Researcher: What makes this site hard for a small binder? As I see it, much of the surface is alanine and glycine, which gives side chains little to grip. A loop with two neighbouring prolines sits beside it, and charges of both signs are scattered around.

Modeller: That is the problem: fill shallow places without clashing, and pair each charge with its opposite. The target is ferritin, from Actinomycetes, and the binder is a 69-residue minibinder. The structures are predicted, and every verdict on binding comes from a model's scoring of each variant's interface, not from a measurement.

Researcher: These are the sequences we start from.
Target, ferritin: MTAGLTRPRHATRRLESDRARAAASGGLQANLQAALVDLIELELQAKHAHWNVVGADFKAVHELLDTVVDTARSGGDTIAERMRALQAVPDGRSTTVASATHLPPMTAGPAQAGETARTVAGRIATAVGTLRAIRDAVDAEDPSTTDLLHGLVIDLEKDLWMLAAAAQ
Starting binder: DVERVRRAIDSGAPLDEIVRLVVEAYRSNARRRAAGEDPDVVDAVERALEELSDRYDQLAIDAWFERRQ

Predicted starting complex, target first:
């Protein structure tokens, strides 16, 4: 043993280590759940928009919306599986999502491509806002989860930029 | 509820406050529909919130561009 032997006795970290590594706090669970429900809702809203878009620039917006669906779905899966790894419990039930999401509901029925692109870009911006609002608290407890949030923000902002450009 | 959203937008309130008010207004209106309130009134509130949606969506996009500055 080195001079580091003056450190904690090497035999006695079993219970503290298990507790410290094992479970997300209630706050971390609540923050990741907030991210999860917004991503699930964003996927549904983007797919709804994808089905109902009409008019000029239809094809470009139609295809961009399916990219948003993929980004949101992948992001939701990443968050939910991270929650499980942290021994938190993801809740993706439709009634939970509808009651807890920060995203305003989509308008029913067909909508013009420019309007659709603007609406979904705004919904992405709201979802990114949720990720940013929870970021510092998540980082304080689990920096590795923050790395996941940063990656998702980058992917969502790319989608936002493309839709905002198409809305012009 | 609609008036509160409109005032928040007009006054330049933070985006997260505007979003909360919009979502609360939609949820309040959905509860009124489930309680059997006059569907014409409920529909009119929903249309008013949808008309404010373009303003809210543009604010959200604008806030994203400003953050890049």
């Amino acid at each position: 043993m080195t001079a580091g032997l003056t450190r904690p006795r090497h035999a006695t970290r079993r219970l503290e280590s298990d507790r410290a590594r094992a479970a997300a706090s209630g706050g971390l669970q609540a923050n990741l759940q907030a991210a999860l429900v917004d991503l699930i809702e964003l996927e549904l809203q983007a797919k709804h928009a994808h089905w109902n878009v009409v008019g000029a620039d239809f094809k470009a917006v139609h295809e961009l919306l399916d990219t948003v669906v993929d980004t949101a779905r992948s992001g939701g899966d990443t968050i939910a599986e991270r929650m499980r790894a942290l021994q938190a419990v993801p809740d993706g039930r439709s009634t939970t999502v509808a009651s807890a999401t920060h995203l305003p509901p989509m308008t029913a029925g067909p909508a013009q491509a420019g309007e659709t692109a603007r609406t979904v870009a705004g919904r992405i911006a709201t979802a990114v806002g949720t990720l940013r609002a929870i970021r510092d608290a998540v980082d304080a407890e689990d920096p590795s989860t923050t790395d996941l949030l940063h990656g998702l923000v980058i992917d969502l902002e790319k989608d936002l930029w493309m839709l905002a450009a198409a809305a012009q | 509820d609609v008036e509160r959203v409109r005032r928040a937008i007009d006054s330049g309130a933070p985006l997260d406050e505007i979003v909360r008010l919009v979502v609360e207004a939609y949820r309040s209106n959905a509860r009124r529909r489930a309680a059997g309130e006059d569907p014409d009134v409920v529909d009119a509130v929903e249309r008013a919130l949808e008309e404010l949606s373009d303003r809210y969506d543009q604010l959200a996009i604008d806030a994203w561009f400003e953050r890049r500055q």

Researcher: The first design makes two changes, Y26H and V41E. What do the old residues do?

Modeller: Binder Y26, on helix 2, lies against the target's P104 and P105. V41, on helix 3, has no steady target contact. Together the changes are computed to be favorable, so both enter the template. H26 keeps P105 but loses P104, and E41 still touches nothing. A smaller, more polar aromatic ring may suit the proline loop, but the pair doesn't show which change helps.

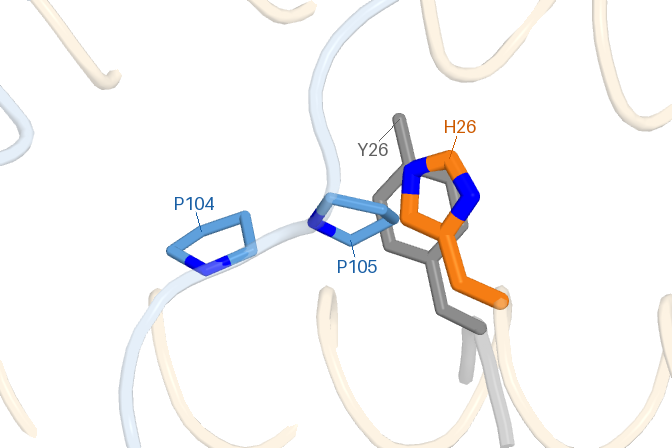
Close-up of Y26H on the binder, old side chain gray and new one orange, with the target's P104 and P105 in blue. Here and below, any dashes link polar atoms that lie close in one sampled model; only those that persist from model to model count as bonds in the text.

Researcher: Next, R27Q with F65T. R27 is on helix 2 and F65 on helix 3.

Modeller: In the template, R27's side chain hydrogen-bonds to the target backbone at A98, S99 and T101 and rests on S99, while F65 sits against A164. This design ranks far worse, and the template stays. Q27 keeps only the bond at A98, and T65 loses A164. Glutamine is shorter and uncharged, which probably costs some of that bonding, though the loss at F65 is mixed in.

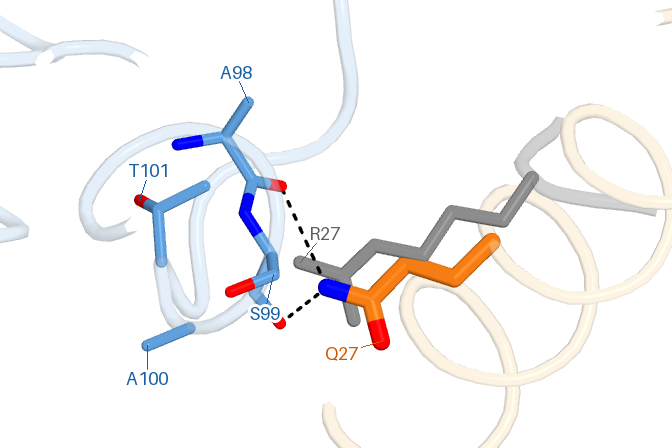
Close-up of R27Q, with the target's A98, S99, A100 and T101.

Researcher: What about I61A, a single change on helix 3? I61 lies against R118 and A121 of the target.

Modeller: It is less likely to bind, by the model, and is not kept. A61 has only a faint contact with A121 and none with R118. Nearby, binder Y56 trades its packing on P104 for a hydrogen bond to T126. The likely reason is lost size: alanine leaves little greasy surface to bury.

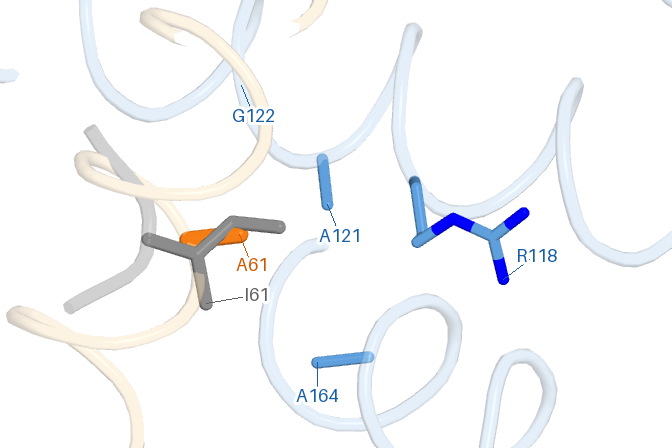
Close-up of I61A, with the target's R118, A121, G122 and A164.

Researcher: Then Y56A and D57K, neighbours on helix 3. Y56 packs against P104. D57 touches R118 and T119 and forms a salt bridge with R123.

Modeller: The pair is predicted to be strongly deleterious, so the template is unchanged. The model no longer settles on a placement for the binder, so there are no new contacts to read. Lysine puts a positive charge where the target already has R118 and R123, a plausible cause, but the loss of the tyrosine ring can't be separated from it.

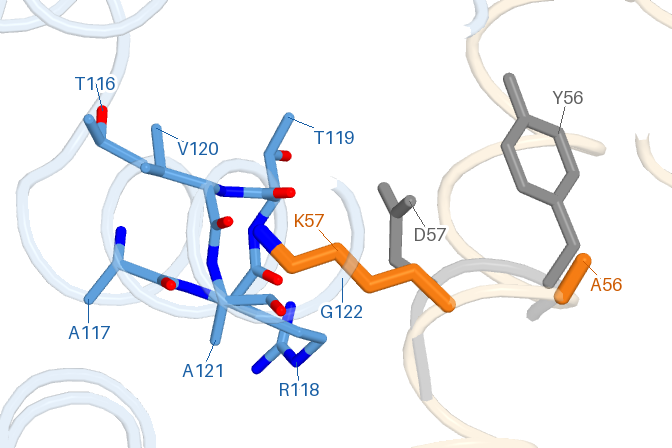
Close-up of D57K and Y56A, the variant laid onto the earlier design's pose, with the target's R118, T119, A121 and G122 among the residues drawn.

Researcher: Back to position 26, now H26V. The histidine is resting on P105.

Modeller: Predicted affinity is far lower, and H26 stays. Again no reliable placement emerges. Valine has neither the aromatic ring nor the polarity of histidine, and one or both may matter beside the prolines.

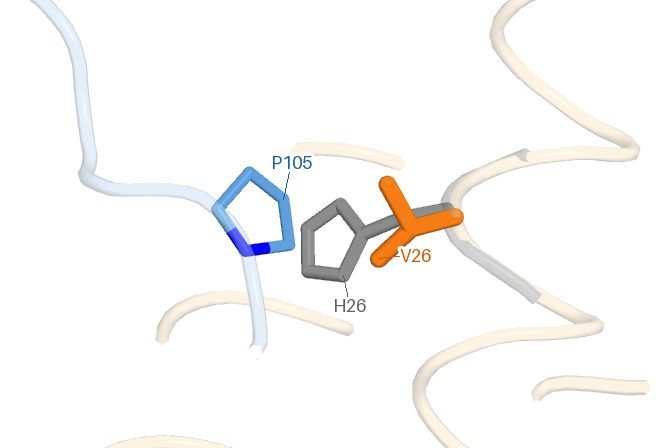
Close-up of H26V, the variant laid onto the earlier design's pose, with the target's P105.

Researcher: I18L, on helix 2, swaps one greasy side chain for another of the same size. I18 has no steady contact with the target.

Modeller: This one ranks better, and L18 joins the template. L18 doesn't touch the target either. Elsewhere, Y56 gains a hydrogen bond to T126, and D57 and I61 both now touch G122, while D57 leaves T119. The change may act indirectly, through the binder's own packing, but the contacts don't prove it.

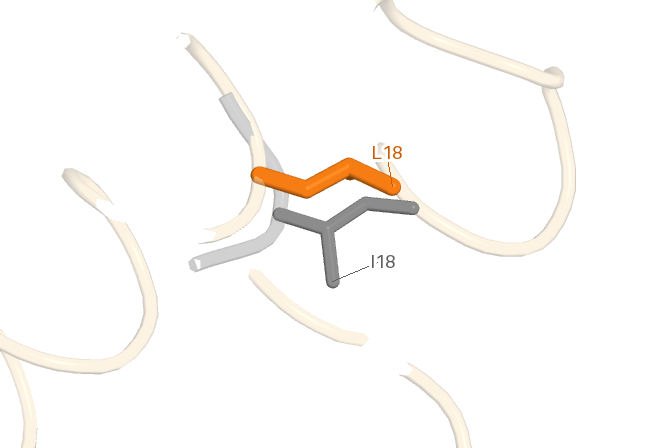
Close-up of I18L, where no target residue is close enough to be drawn.

Researcher: The next design combines E50Y and Y56Q, both on helix 3. E50 touches T107, and Y56 has that hydrogen bond to T126.

Modeller: The pair is predicted to be neutral, so the template stays as it is. Y50 spreads over P105, M106 and T107, while Q56 makes only slight contact with P104 and T126. Perhaps the large ring's gain at 50 offsets the loss at 56; the two aren't tested apart.

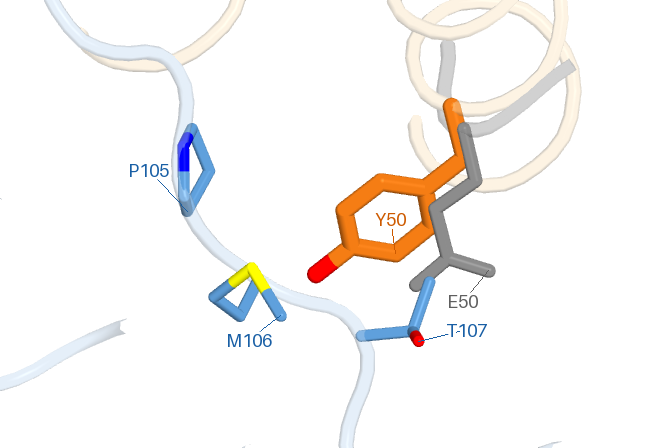
Close-up of E50Y, with the target's P105, M106 and T107.

Researcher: D54N and D57F take two negative charges off helix 3. D54 sits near E115, a like charge, and D57 touches G122 and pairs with R123.

Modeller: The design is computed to be highly unfavorable, and both aspartates remain. The binder has no dependable pose. Removing D57's charge gives up the partner for R123, a likely cost, though D54N may contribute.

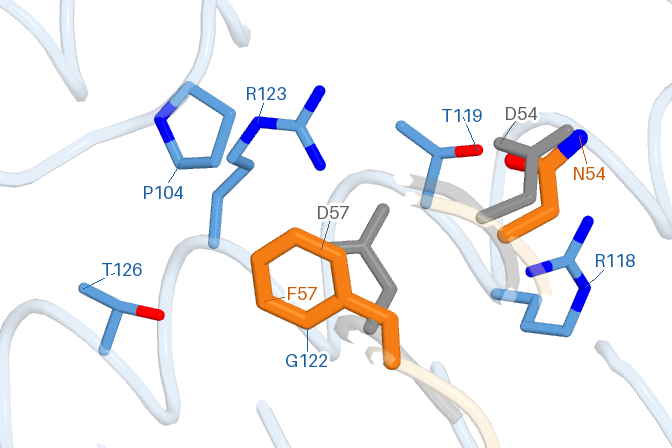
Close-up of D57F and D54N, the variant laid onto the earlier design's pose, with the target's R118, G122 and R123 among the residues drawn.

Researcher: V19L adds one carbon on helix 2, where V19 packs against P104.

Modeller: By the model, it is much less likely to bind, and V19 is retained. L19 still meets P104 and adds T126, yet Y56 loses its hydrogen bond to T126. More contact at 19 doesn't bring a better rank; the added bulk may crowd the site, but the contacts don't settle it.

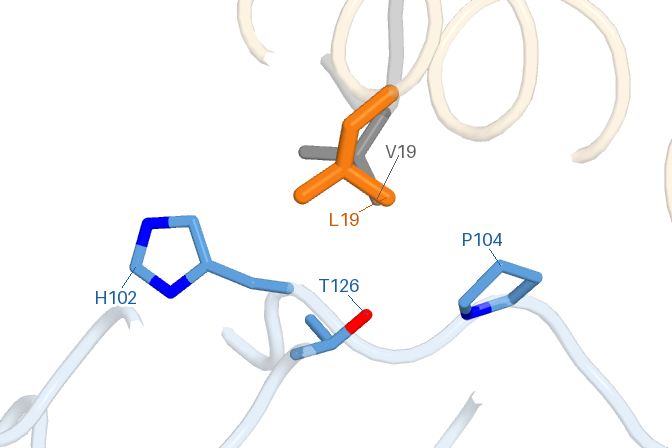
Close-up of V19L, with the target's H102, P104 and T126.

Researcher: F65L, then, tested alone. F65 lies against A164.

Modeller: Its rank is about level with the template's, which therefore keeps F65. L65 makes no steady target contact. The aromatic contact with a small alanine is apparently worth little by itself.

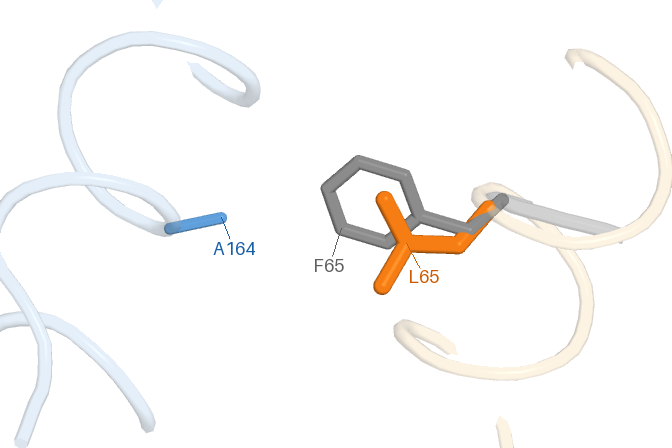
Close-up of F65L, with the target's A164.

Researcher: D57G removes the whole side chain, including the salt bridge to R123 and the contact with G122.

Modeller: Predicted affinity drops sharply, and D57 stays. The model finds no trustworthy placement. Here the change stands alone, so the loss belongs to position 57. The missing charge is the simplest explanation, though glycine can also loosen a helix.

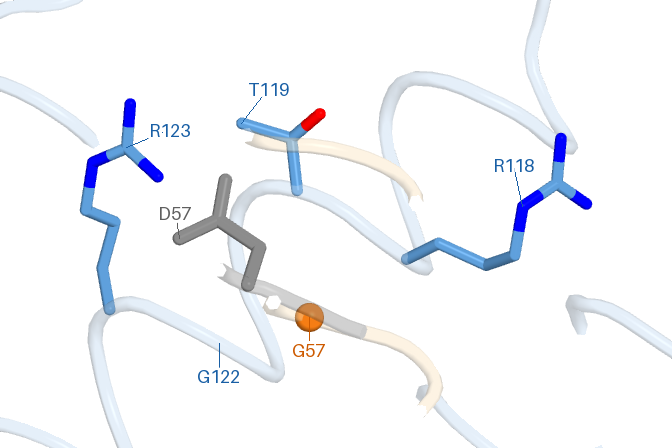
Close-up of D57G, with the target's R118, T119, G122 and R123.

Researcher: Now V22M with R27N, both on helix 2. V22 packs against P104, and R27 bonds to the backbone of A98, S99 and T101 while resting on S99 and A100.

Modeller: The design ranks far worse and is dropped. The binder shifts on the target. M22 still reaches P104, but N27 has no steady contact, and I61 and F65 lose R118 and A164. Asparagine is probably too short to replace arginine, though V22M can't be cleared of blame.

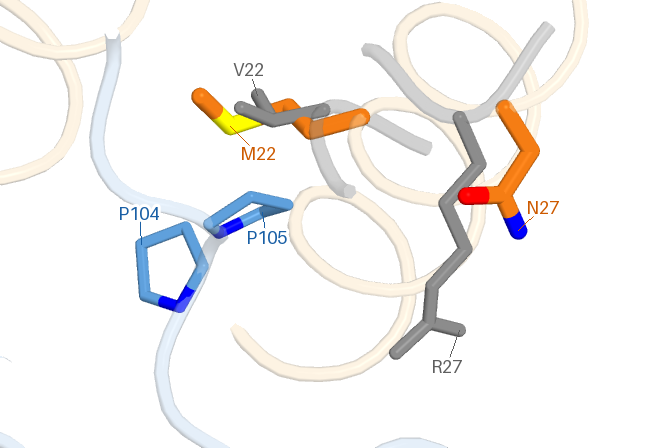
Close-up of R27N and V22M, the old binder laid onto the new pose, with the target's P104 and P105.

Researcher: The same two positions again, as V22P and R27L, with the same contacts at stake.

Modeller: This pair is predicted to be severely deleterious, and the template holds. No firm pose results. Leucine can't hydrogen-bond through its side chain, and proline tends to disrupt a helix; either could be responsible.

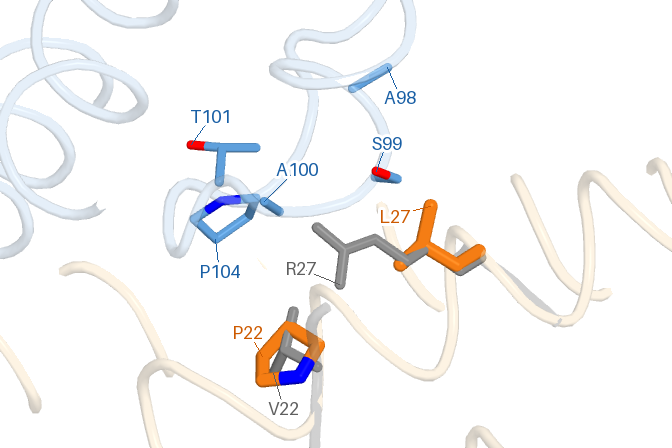
Close-up of R27L and V22P, the variant laid onto the earlier design's pose, with the target's A98, S99, A100, T101 and P104.

Researcher: D57T with F65I? D57 has G122 and R123; F65 has A164.

Modeller: The model puts it far below the template, which doesn't change. The pose is again unreliable. Threonine is polar but uncharged, so it can't form the salt bridge with R123, the likelier problem, although F65I isn't tested alone.

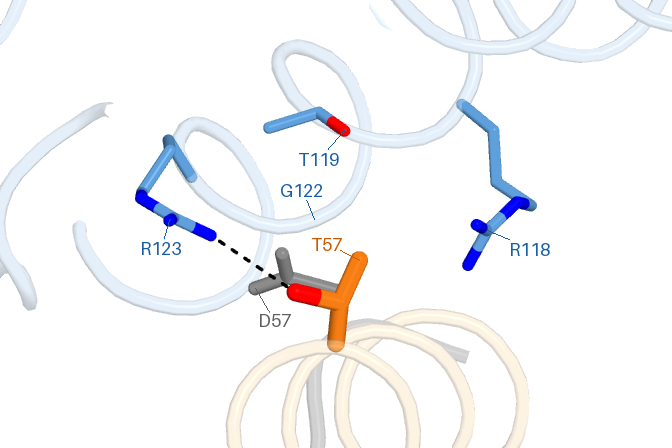
Close-up of D57T, with the target's R118, T119, G122 and R123.

Researcher: H26L and D57E keeps the negative charge at 57 but lengthens the side chain. H26 touches P105; D57 touches G122 and pairs with R123.

Modeller: It is computed to be very unfavorable, so neither change is carried forward. There is no pose to interpret. Leucine lacks histidine's ring and polarity, as valine does, so H26L may be enough to explain this; whether glutamate is tolerated at 57 stays open.

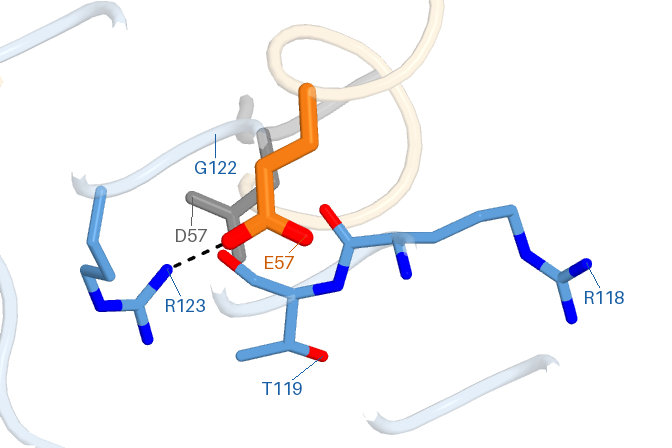
Close-up of D57E, with the target's R118, T119, G122 and R123.

Researcher: And D57W, alone, a large aromatic in place of that aspartate?

Modeller: It ranks far worse, leaving D57 in place. The model can't place this binder with confidence either. Tryptophan loses the charge that pairs with R123 and adds much bulk beside G122; either may hurt.

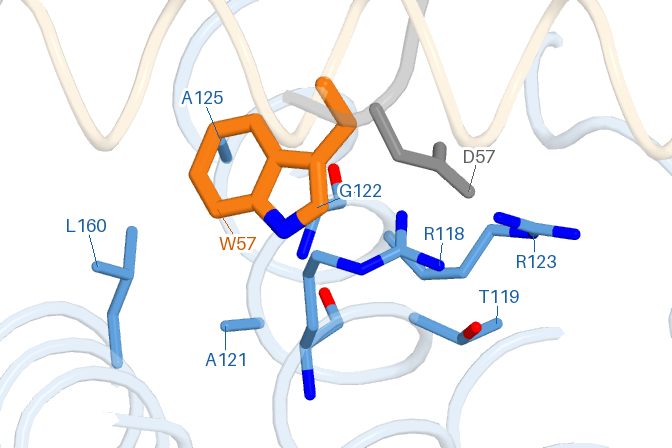
Close-up of D57W, the variant laid onto the earlier design's pose, with the target's R118, G122 and R123 among the residues drawn.

Researcher: R67G and Q69L are in the binder's end loop. R67 pairs with E157 but also sits against R132, a like charge. Q69 has no steady contact.

Modeller: Together they are predicted to be beneficial, and both enter the template. G67 touches nothing, L69 packs on A125, and D54 gains a salt bridge with R118. Relief from R132 and a greasy contact with A125 are both plausible reasons, but the pair doesn't divide the credit.

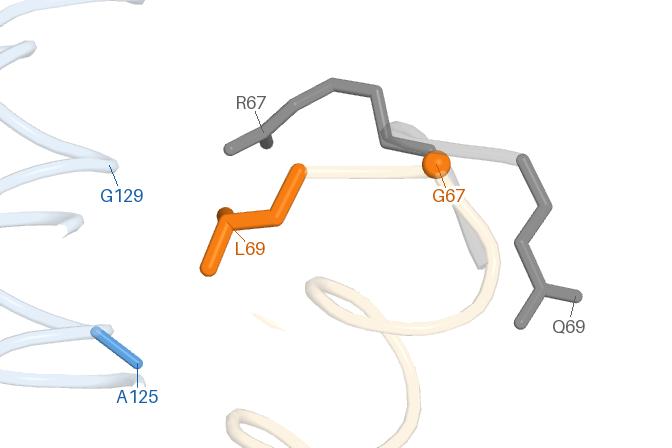
Close-up of Q69L and R67G, the old binder laid onto the new pose, with the target's A125 and G129.

Researcher: Where does that leave us overall?

Modeller: This template is the best design, and it ranks far better than the start. It carries Y26H, V41E, I18L, R67G and Q69L.
Final binder: DVERVRRAIDSGAPLDELVRLVVEAHRSNARRRAAGEDPDEVDAVERALEELSDRYDQLAIDAWFEGRL

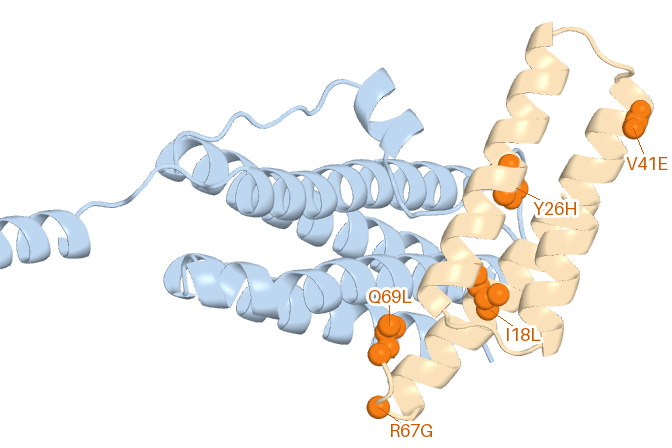
The whole final complex, target pale blue and binder pale orange, with the side chains that differ from the start as orange spheres.

Researcher: So what does this target want from a binder?

Modeller: The predictions favor these choices. Keep aspartate at 57, facing R123 and G122: glycine and tryptophan each fail alone, and no replacement tried there ranks well. Keep a side chain at 27 that is long and can hydrogen-bond to the A98–T101 backbone; arginine does this, and glutamine, asparagine and leucine all sit in poor designs, though always beside a second change.

Against the prolines, use histidine at 26 rather than valine, with leucine also doubtful, and compact valine at 19 rather than leucine. At 61, keep a greasy side chain bigger than alanine, over R118, A121 and G122. Position 65 is more forgiving, since leucine does as well as phenylalanine.

W64, against E157, L160 and W161, is never varied, so its importance is untested. At the end loop, leucine at 69 with glycine at 67 is favored as a pair. Avoid placing positive charge near R118, R123 and R132, and don't assume that more contact means better predicted binding: V19L gains a contact and still ranks far worse.